# Fitting a helical minibinder to a B12-binding domain

This site on a bacterial B12-binding domain-containing protein mixes exposed hydrophobic side chains with arginines and open loop backbone. A binder has to cover the nonpolar surface while giving partners to the polar groups it shields from water.

Target sequence: MQKKRILIGTLGVDQHEVGSRVVSRILRDAGMEVIYIGRFNTPKSIIKTTIEESVNVIGLSCYSWEYLSYVPELIDLLKKEGIDIPVVVGGGIFTKSDELKLKEIGVQAVFGPGTSSDRIVQGIEQVIQKVSNETI

Starting design, an 85-residue minibinder: MEKLIELIKELIEYIYEFIEIMIMAIYKFYNELIEKIKNGEDVLEYIEEVYEYFVESFKGFIDNVEKMEREIRQEFIKELENALN

Structure prediction before any mutation:
Amino acid sequence: MQKKRILIGTLGVDQHEVGSRVVSRILRDAGMEVIYIGRFNTPKSIIKTTIEESVNVIGLSCYSWEYLSYVPELIDLLKKEGIDIPVVVGGGIFTKSDELKLKEIGVQAVFGPGTSSDRIVQGIEQVIQKVSNETI
Amino acid sequence: MEKLIELIKELIEYIYEFIEIMIMAIYKFYNELIEKIKNGEDVLEYIEEVYEYFVESFKGFIDNVEKMEREIRQEFIKELENALN
Repeated sequence: MQKKRILIGTLGVDQHEVGSRVVSRILRDAGMEVIYIGRFNTPKSIIKTTIEESVNVIGLSCYSWEYLSYVPELIDLLKKEGIDIPVVVGGGIFTKSDELKLKEIGVQAVFGPGTSSDRIVQGIEQVIQKVSNETI
Repeated sequence: MEKLIELIKELIEYIYEFIEIMIMAIYKFYNELIEKIKNGEDVLEYIEEVYEYFVESFKGFIDNVEKMEREIRQEFIKELENALN
């Protein structure tokens, strides 16, 4: 069975973490291992936990403007460290144009607020499967 | 009993957070729309994207609330069964 260990965290000063807690429970109910790191995370703290916990997917939410700088920074740091772990963004106020920009930067999937449990689970599974195929 | 109370609190918090995020979204999208109008940009596609954001957000919100309600109901039934034994 392929291991599915998902890091879930909120970036920067954004305090909106109730949705992330609900998503964490949904993912756990689907049989995934969830590392919930809470609020006030930075790219460096995320990378540290990703390595320490052997994370397979980094899941982020940010309803503040900080995603514009922190998400690109995180992806650049992952690249510099040679870490091939996909990043998904779940919580944020994003138009479709914003989602496309995030994907151009290197985000593997973007989930809007209130995305259904089925879509989140399927999306995470697809991201894990895609990376596994590319690594082989 | 403690788990049932926590699930109910979580549902209430989830609803309040969603309302707050929707208010934030209205403010953000309004300001962006005003800037596009000031710059002479075509706003039709942007308005459509904003509409889609709210429609999809409410669909997902409803799905999540229904799931949370089912969890609460299941936990309540479990508490009743325990009390009857």

All structures and binding effects described here are computed, not measured. The binder meets the site with two helices, and each candidate is built on the current lead and compared with it. Target residues are identified as such; all others belong to the binder.

## K67F

K67F outperforms the starting design in silico. The lysine, on helix 2, only grazes target I26 and S117, whereas phenylalanine rests against target V22, R25 and I26. A flat, nonpolar ring probably suits these aliphatic side chains and the arginine's hydrocarbon stem. Although F61 loses its backbone hydrogen bond to target G114, this candidate becomes the current lead.

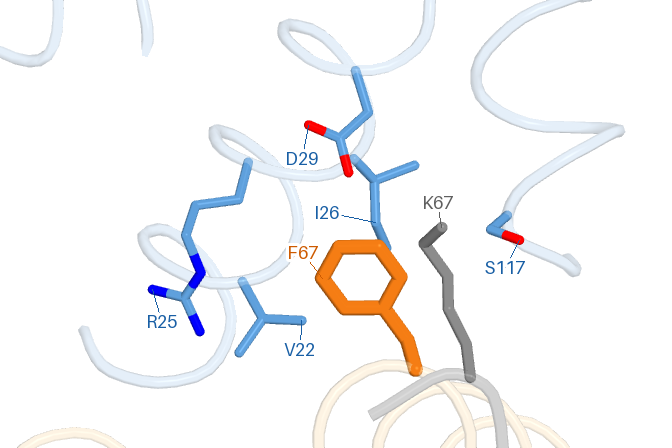
K67F, with the old side chain gray, the new one orange, and target V22, R25, I26, D29 and S117 blue. The close-ups each come from a single predicted structure, whose polar contacts are dashed; some don't hold up in repeat predictions, and the text doesn't count them.

## Y53W, S57Q, N64Q and V65L

Together, Y53W, S57Q, N64Q and V65L on helix 2 are computed to be favorable. W53 still covers target I93 and P113, but hydrogen-bonds to the backbone of target F94 instead of G92. The longer Q57 lies against target P113 and bonds to the backbone of target G114. Q64 exchanges target V22 for I26 and bonds to the backbone of target T115, while L65 has no stable contact.

Better reach to the loop backbone may explain the gain, though no edit is isolated. All four join F67 in the current lead.

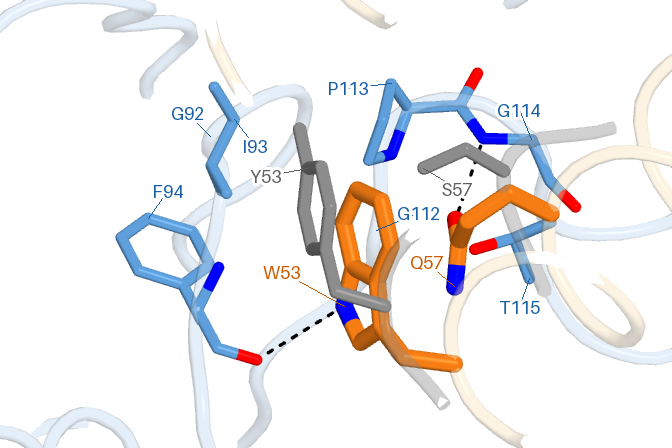
Y53W and S57Q with target G92, I93, F94, P113 and G114.

## L7D, E20Y, D63H and F67W

The candidate with L7D, E20Y, D63H and F67W is far inferior by the score. Y20 replaces a hydrogen bond to target H16 with packing, and H63 bonds to target D118 instead of S117. W67 retains target I26 but loses target R25 and D29. D7 has no steady partner. Any of these changes could contribute, and none is kept.

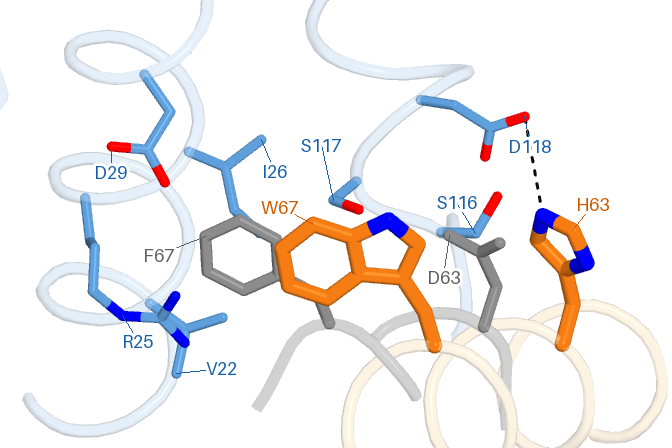
F67W and D63H with target R25, I26, D29, S117 and D118.

## E20V, E32R, E49Q and Q57M

Combining E20V, E32R, E49Q and Q57M underperforms by a wide margin in silico. R32 turns a like-charge pairing with target D98 into a salt bridge, and Q49 bonds to target T95 and S97. However, V20 and M57 give up hydrogen bonds to target H16 and G114, respectively, which may outweigh those gains. The current lead stands.

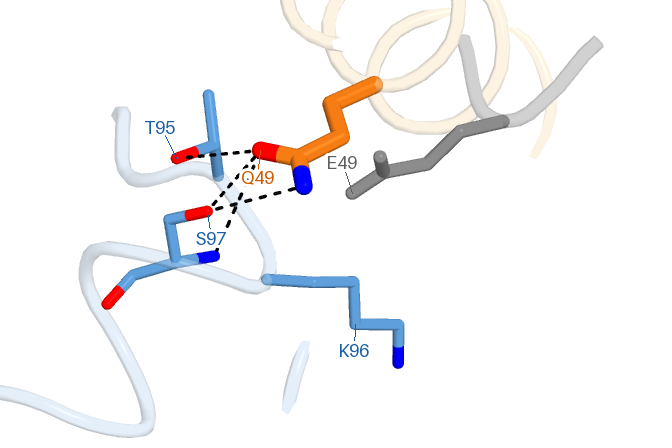
E49Q beside target T95, K96 and S97.

## A25Q

A25Q is about level with the current lead by the score. Both side chains touch target I93 from helix 1, and the amide finds no hydrogen bond on the target. The position seems to tolerate the extra length without benefit, so alanine stays.

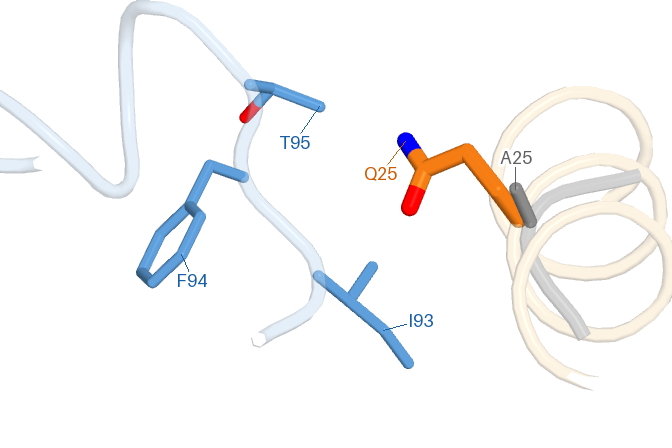
A25Q near target I93, F94 and T95.

## L33I, V43P, Q57E and Q64N

The set L33I, V43P, Q57E and Q64N is computed to be unfavorable and is dropped. E57 preserves the bond to target G114. The shorter N64 reaches the backbone of target S117 but leaves target I26, while D63 loses its own bonds to that serine. Positions 33 and 43 lack stable target contacts, although proline could disturb helix 2.

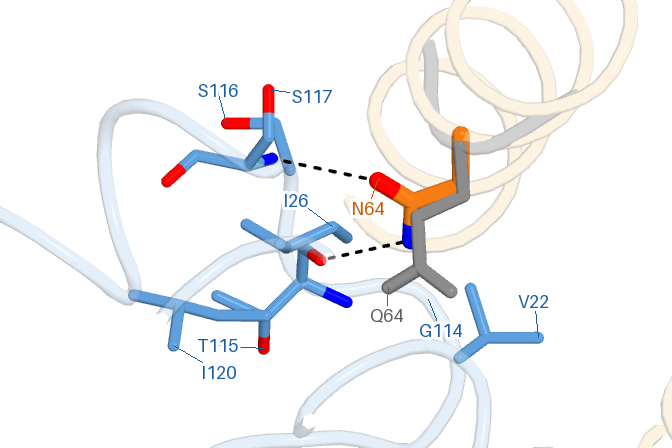
Q64N among target V22, I26, T115 and S117.

## Q64N, F67K, R73I and F76Y

With Q64N, F67K, R73I and F76Y, the design underperforms heavily in silico. Positions 64 and 67 both abandon target I26 for polar partners, including a salt bridge from K67 to target D118. Positions 73 and 76 stay off the interface. The new polar contacts appear to be poor compensation for the lost packing.

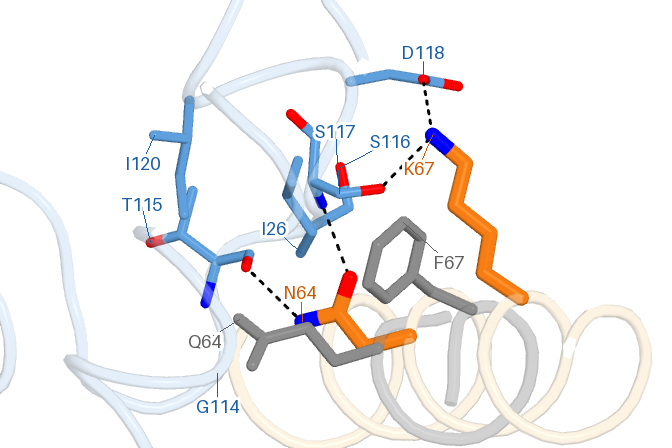
Q64N and F67K with target I26, T115, S117 and D118.

## E71Y

E71Y is inferior by the score. On helix 2, tyrosine still lies against target R25 and hydrogen-bonds to it, but the salt bridge is gone. This suggests that a neutral hydroxyl cannot fully replace a negative charge beside this arginine.

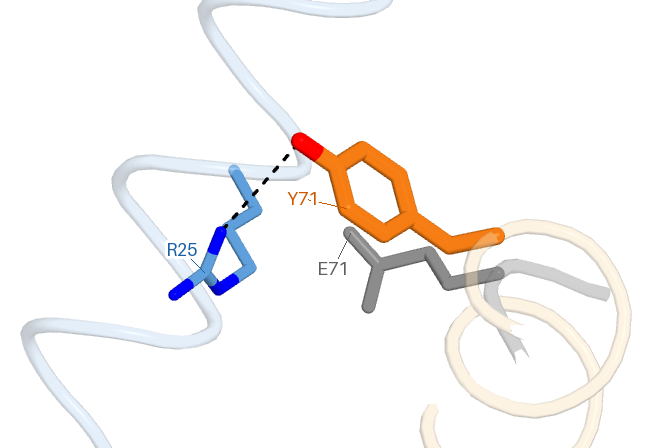
E71Y next to target R25.

## I21K, K28I, W53V and E56Y

I21K, K28I, W53V and E56Y are computed to be strongly unfavorable as a group. No reliable pose emerges, so the new contacts are unknown. In the current lead, I21 and W53 cover target I93 and P113, while K28 and E56 pair with target D98 and R119. Putting charge in that hydrophobic patch, shrinking its cover and removing salt bridges are all plausible costs.

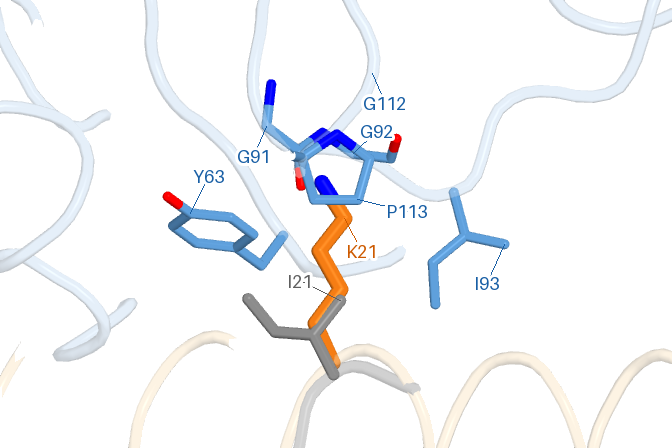
I21K laid onto the current lead's pose, with target Y63, I93 and P113.

## E13G, F29H, D63E and M68L

The combination of E13G, F29H, D63E and M68L is markedly inferior by the score. Glycine removes the salt bridge to target R21 and may loosen helix 1. H29 only skims target I93 and T95, and L68 mostly withdraws from target V22. E63 gains a salt bridge to target R119 but loses the bonds to target S117. The penalty cannot be traced to one edit.

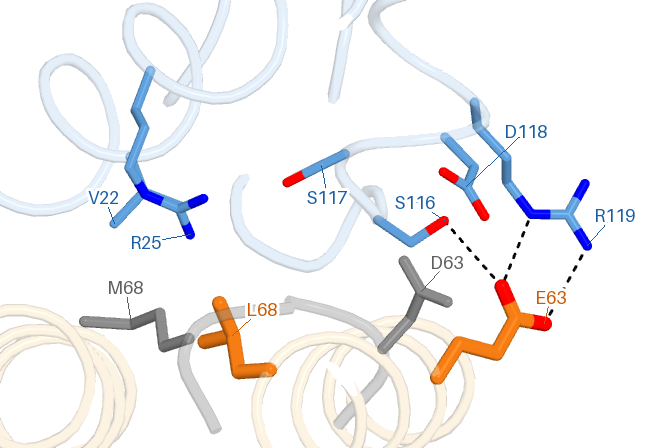
D63E and M68L with target V22, R25, S116, S117 and R119.

## E71D

E71D underperforms in silico. Aspartate keeps the salt bridge to target R25 but no longer packs along it, and Q64 loses target I26. Read alongside E71Y, this suggests that glutamate contributes both charge and reach.

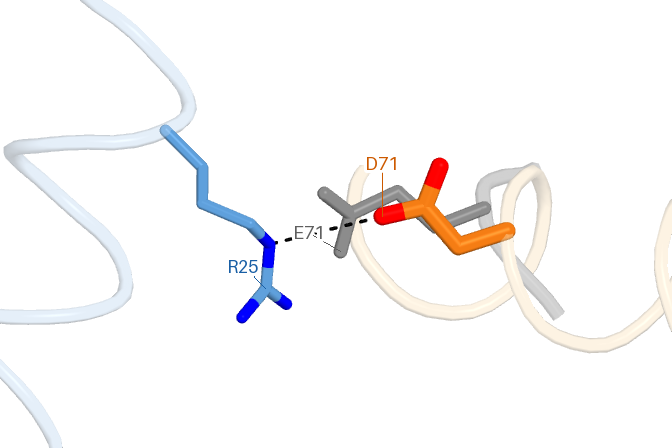
E71D next to target R25.

## E48K, W53F, F67K and L84S

A candidate carrying E48K, W53F, F67K and L84S is computed to be highly unfavorable. F53 maintains packing but lacks the indole NH that can bond to the backbone of target F94. K67 touches target I26 and pairs with target D118, yet leaves target R25 and D29. Neither position 48 nor 84 holds a contact, so the aromatic positions are the likelier causes.

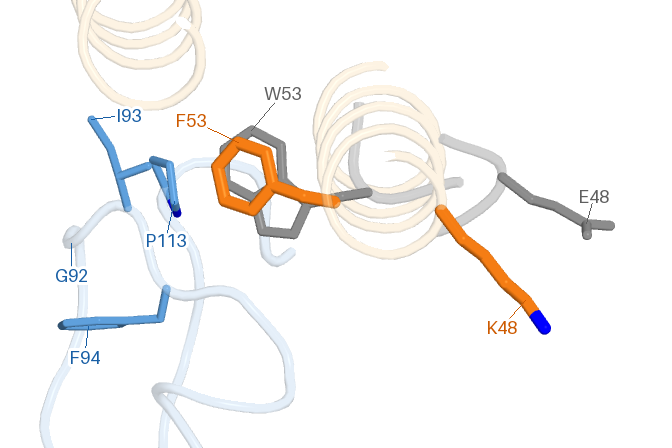
W53F and E48K, shown with target G92, I93, F94 and P113.

## E17S, F18V, K28M and E49D

E17S, F18V, K28M and E49D yield a candidate that is inferior by the score. Serine loses the hydrogen bonds to the backbone of target V18 and G19. M28 still touches target I93, but without the backbone bond or the salt bridge to target D98. Binder position 18 sheds only marginal contacts. A new salt bridge from D49 to target K96 apparently does not compensate.

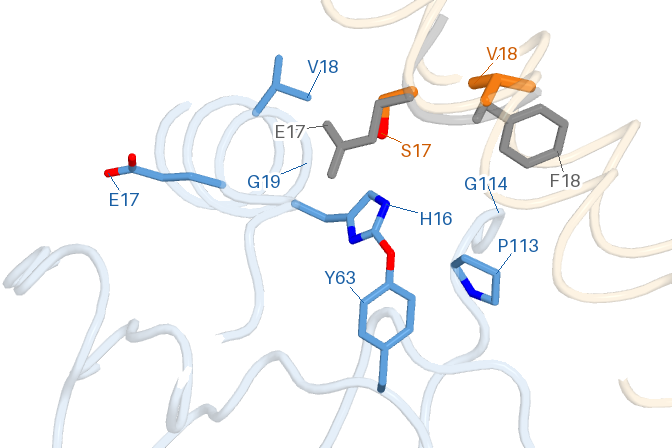
E17S and F18V with target H16, V18, G19, P113 and G114.

## L7E, E10Q, F18V and E49Q

The design with L7E, E10Q, F18V and E49Q underperforms in silico. Q10 has a hydrogen bond to target R25 in place of salt bridges to target R21 and R25, and E13 loses its salt bridge too. Q49 largely releases target K96. Positions 7 and 18 have little contact to lose, so weaker charge pairing is a plausible cause.

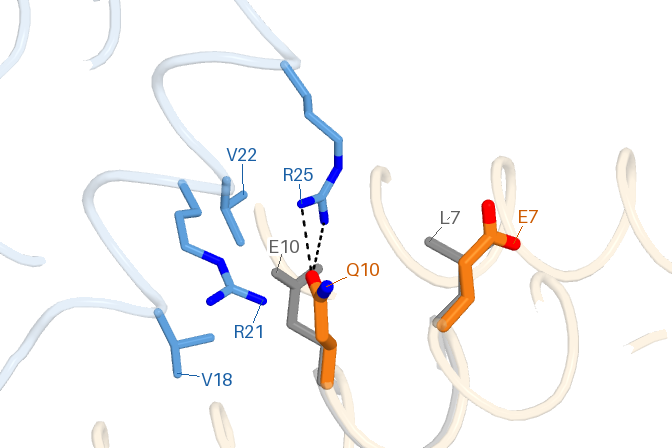
E10Q and L7E with target V18, R21, V22 and R25.

## L7I, E20L, D63L and E71R

Taken together, L7I, E20L, D63L and E71R are far inferior by the score. The pose is too uncertain to assign contacts. Beyond the conservative change at position 7, the edits remove acidic partners of target H16, S117 and R25, and R71 might repel that target arginine.

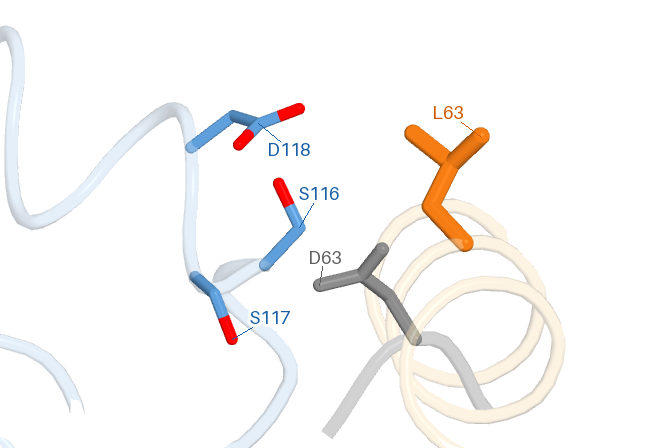
D63L with target S116, S117 and D118.

## E10I, E13N, F29S and E32I

The group E10I, E13N, F29S and E32I underperforms sharply in silico. I10 and N13 make packing contacts, but helix 1 loses its salt bridges to target R21 and R25. S29 gives up the ring's contact with target I93 and T95. Any relief from removing E32's charge near target D98 seems too small to offset this.

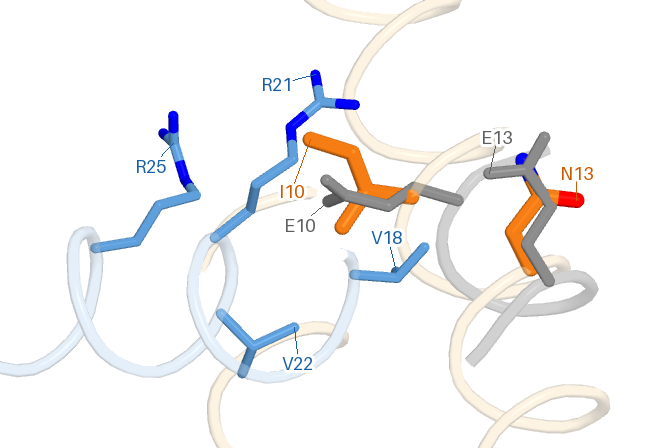
E10I and E13N with target V18, R21, V22 and R25.

## E10M, Y14K, E17K and E71D

Jointly, E10M, Y14K, E17K and E71D are computed to be very unfavorable. The edited helix 1 positions keep only glancing contacts, losing salt bridges, packing and backbone bonds along the stretch from target H16 to R25. D71 still pairs with target R25. Added positive charge probably also suits this arginine-bearing surface poorly.

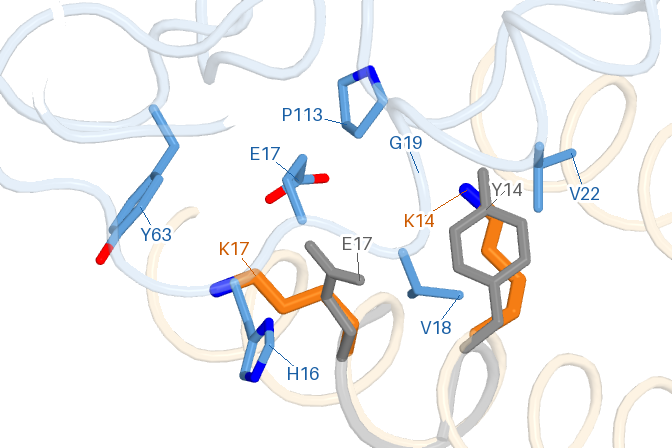
E17K and Y14K with target H16, V18, G19, V22 and Y63.

## F67Y

F67Y is inferior by the score. Tyrosine keeps the ring's contacts, adds target V22, and hydrogen-bonds to target D29 and the backbone of target R25, so its own contacts do not explain the result. Elsewhere, Y14 loses target V22 and Q64 loses target I26. Accommodating the hydroxyl may cost neighboring packing.

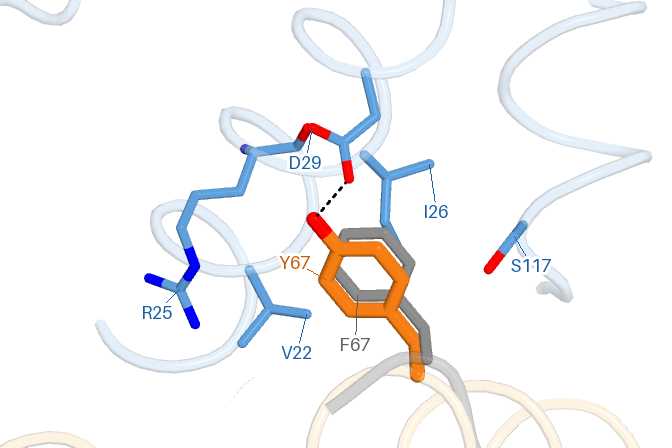
F67Y among target V22, R25, I26 and D29.

## E17Y

E17Y is computed to be unfavorable. The ring preserves packing against target H16 and V18, but the hydrogen bonds to the backbone of target V18 and G19 disappear. Those residues lie at the start of a helix, where free NH groups suit a carboxylate. Losing this cap would fit the serine and lysine candidates as well.

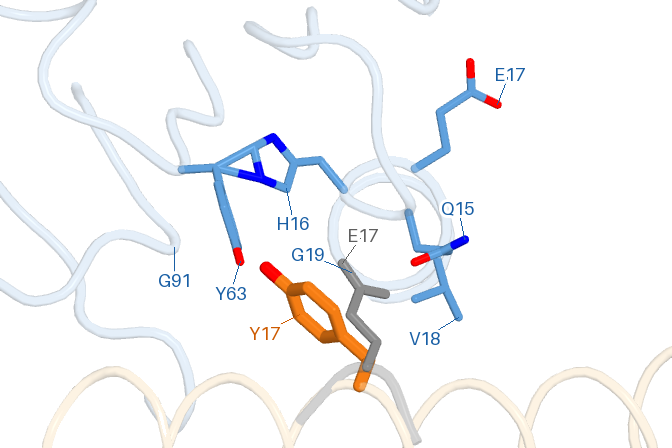
E17Y with target H16, V18, G19 and Y63.

## The resulting design

The best design is the second candidate, carrying Y53W, S57Q, N64Q, V65L and K67F. It far outperforms the start in silico, and its interface is predicted with confidence.

Final sequence: MEKLIELIKELIEYIYEFIEIMIMAIYKFYNELIEKIKNGEDVLEYIEEVYEWFVEQFKGFIDQLEFMEREIRQEFIKELENALN

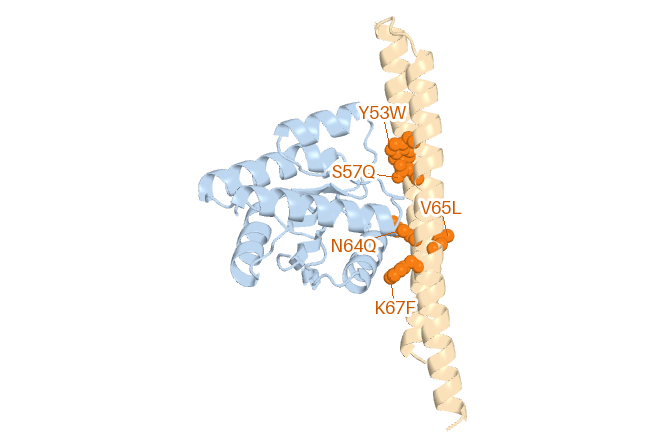
The final complex, with the target pale blue, the binder pale orange, and side chains that differ from the start as orange spheres.

## What this target wants from a binder

The single edits give the clearest guidance. The predictions favor phenylalanine at position 67, against target R25 and I26, over lysine or tyrosine. They favor glutamate at 71, where it both pairs with and lies along target R25, and at 17, where it meets the backbone of target V18 and G19. Position 25 accepts alanine or glutamine.

Evidence elsewhere comes from grouped edits and is less specific. The predictions favor W53, Q57 and Q64, which combine packing with hydrogen bonds to the target's loop backbone. They also favor hydrophobic cover from I21 and F29 over target I93, and from Y14 and M68 over target V22. Around these patches, the preferred arrangement has E10 and E13 facing the target's arginines, E20 at target H16, K28 at target D98, E56 at target R119 and D63 at target S117.

The predictions argue against lysine in the hydrophobic patches, against shrinking the side chains that cover them, and against neutralizing or reversing the acids facing target R21 and R25. Extra hydrogen bonds or salt bridges do not ensure better predicted binding, particularly when existing packing is lost along the way.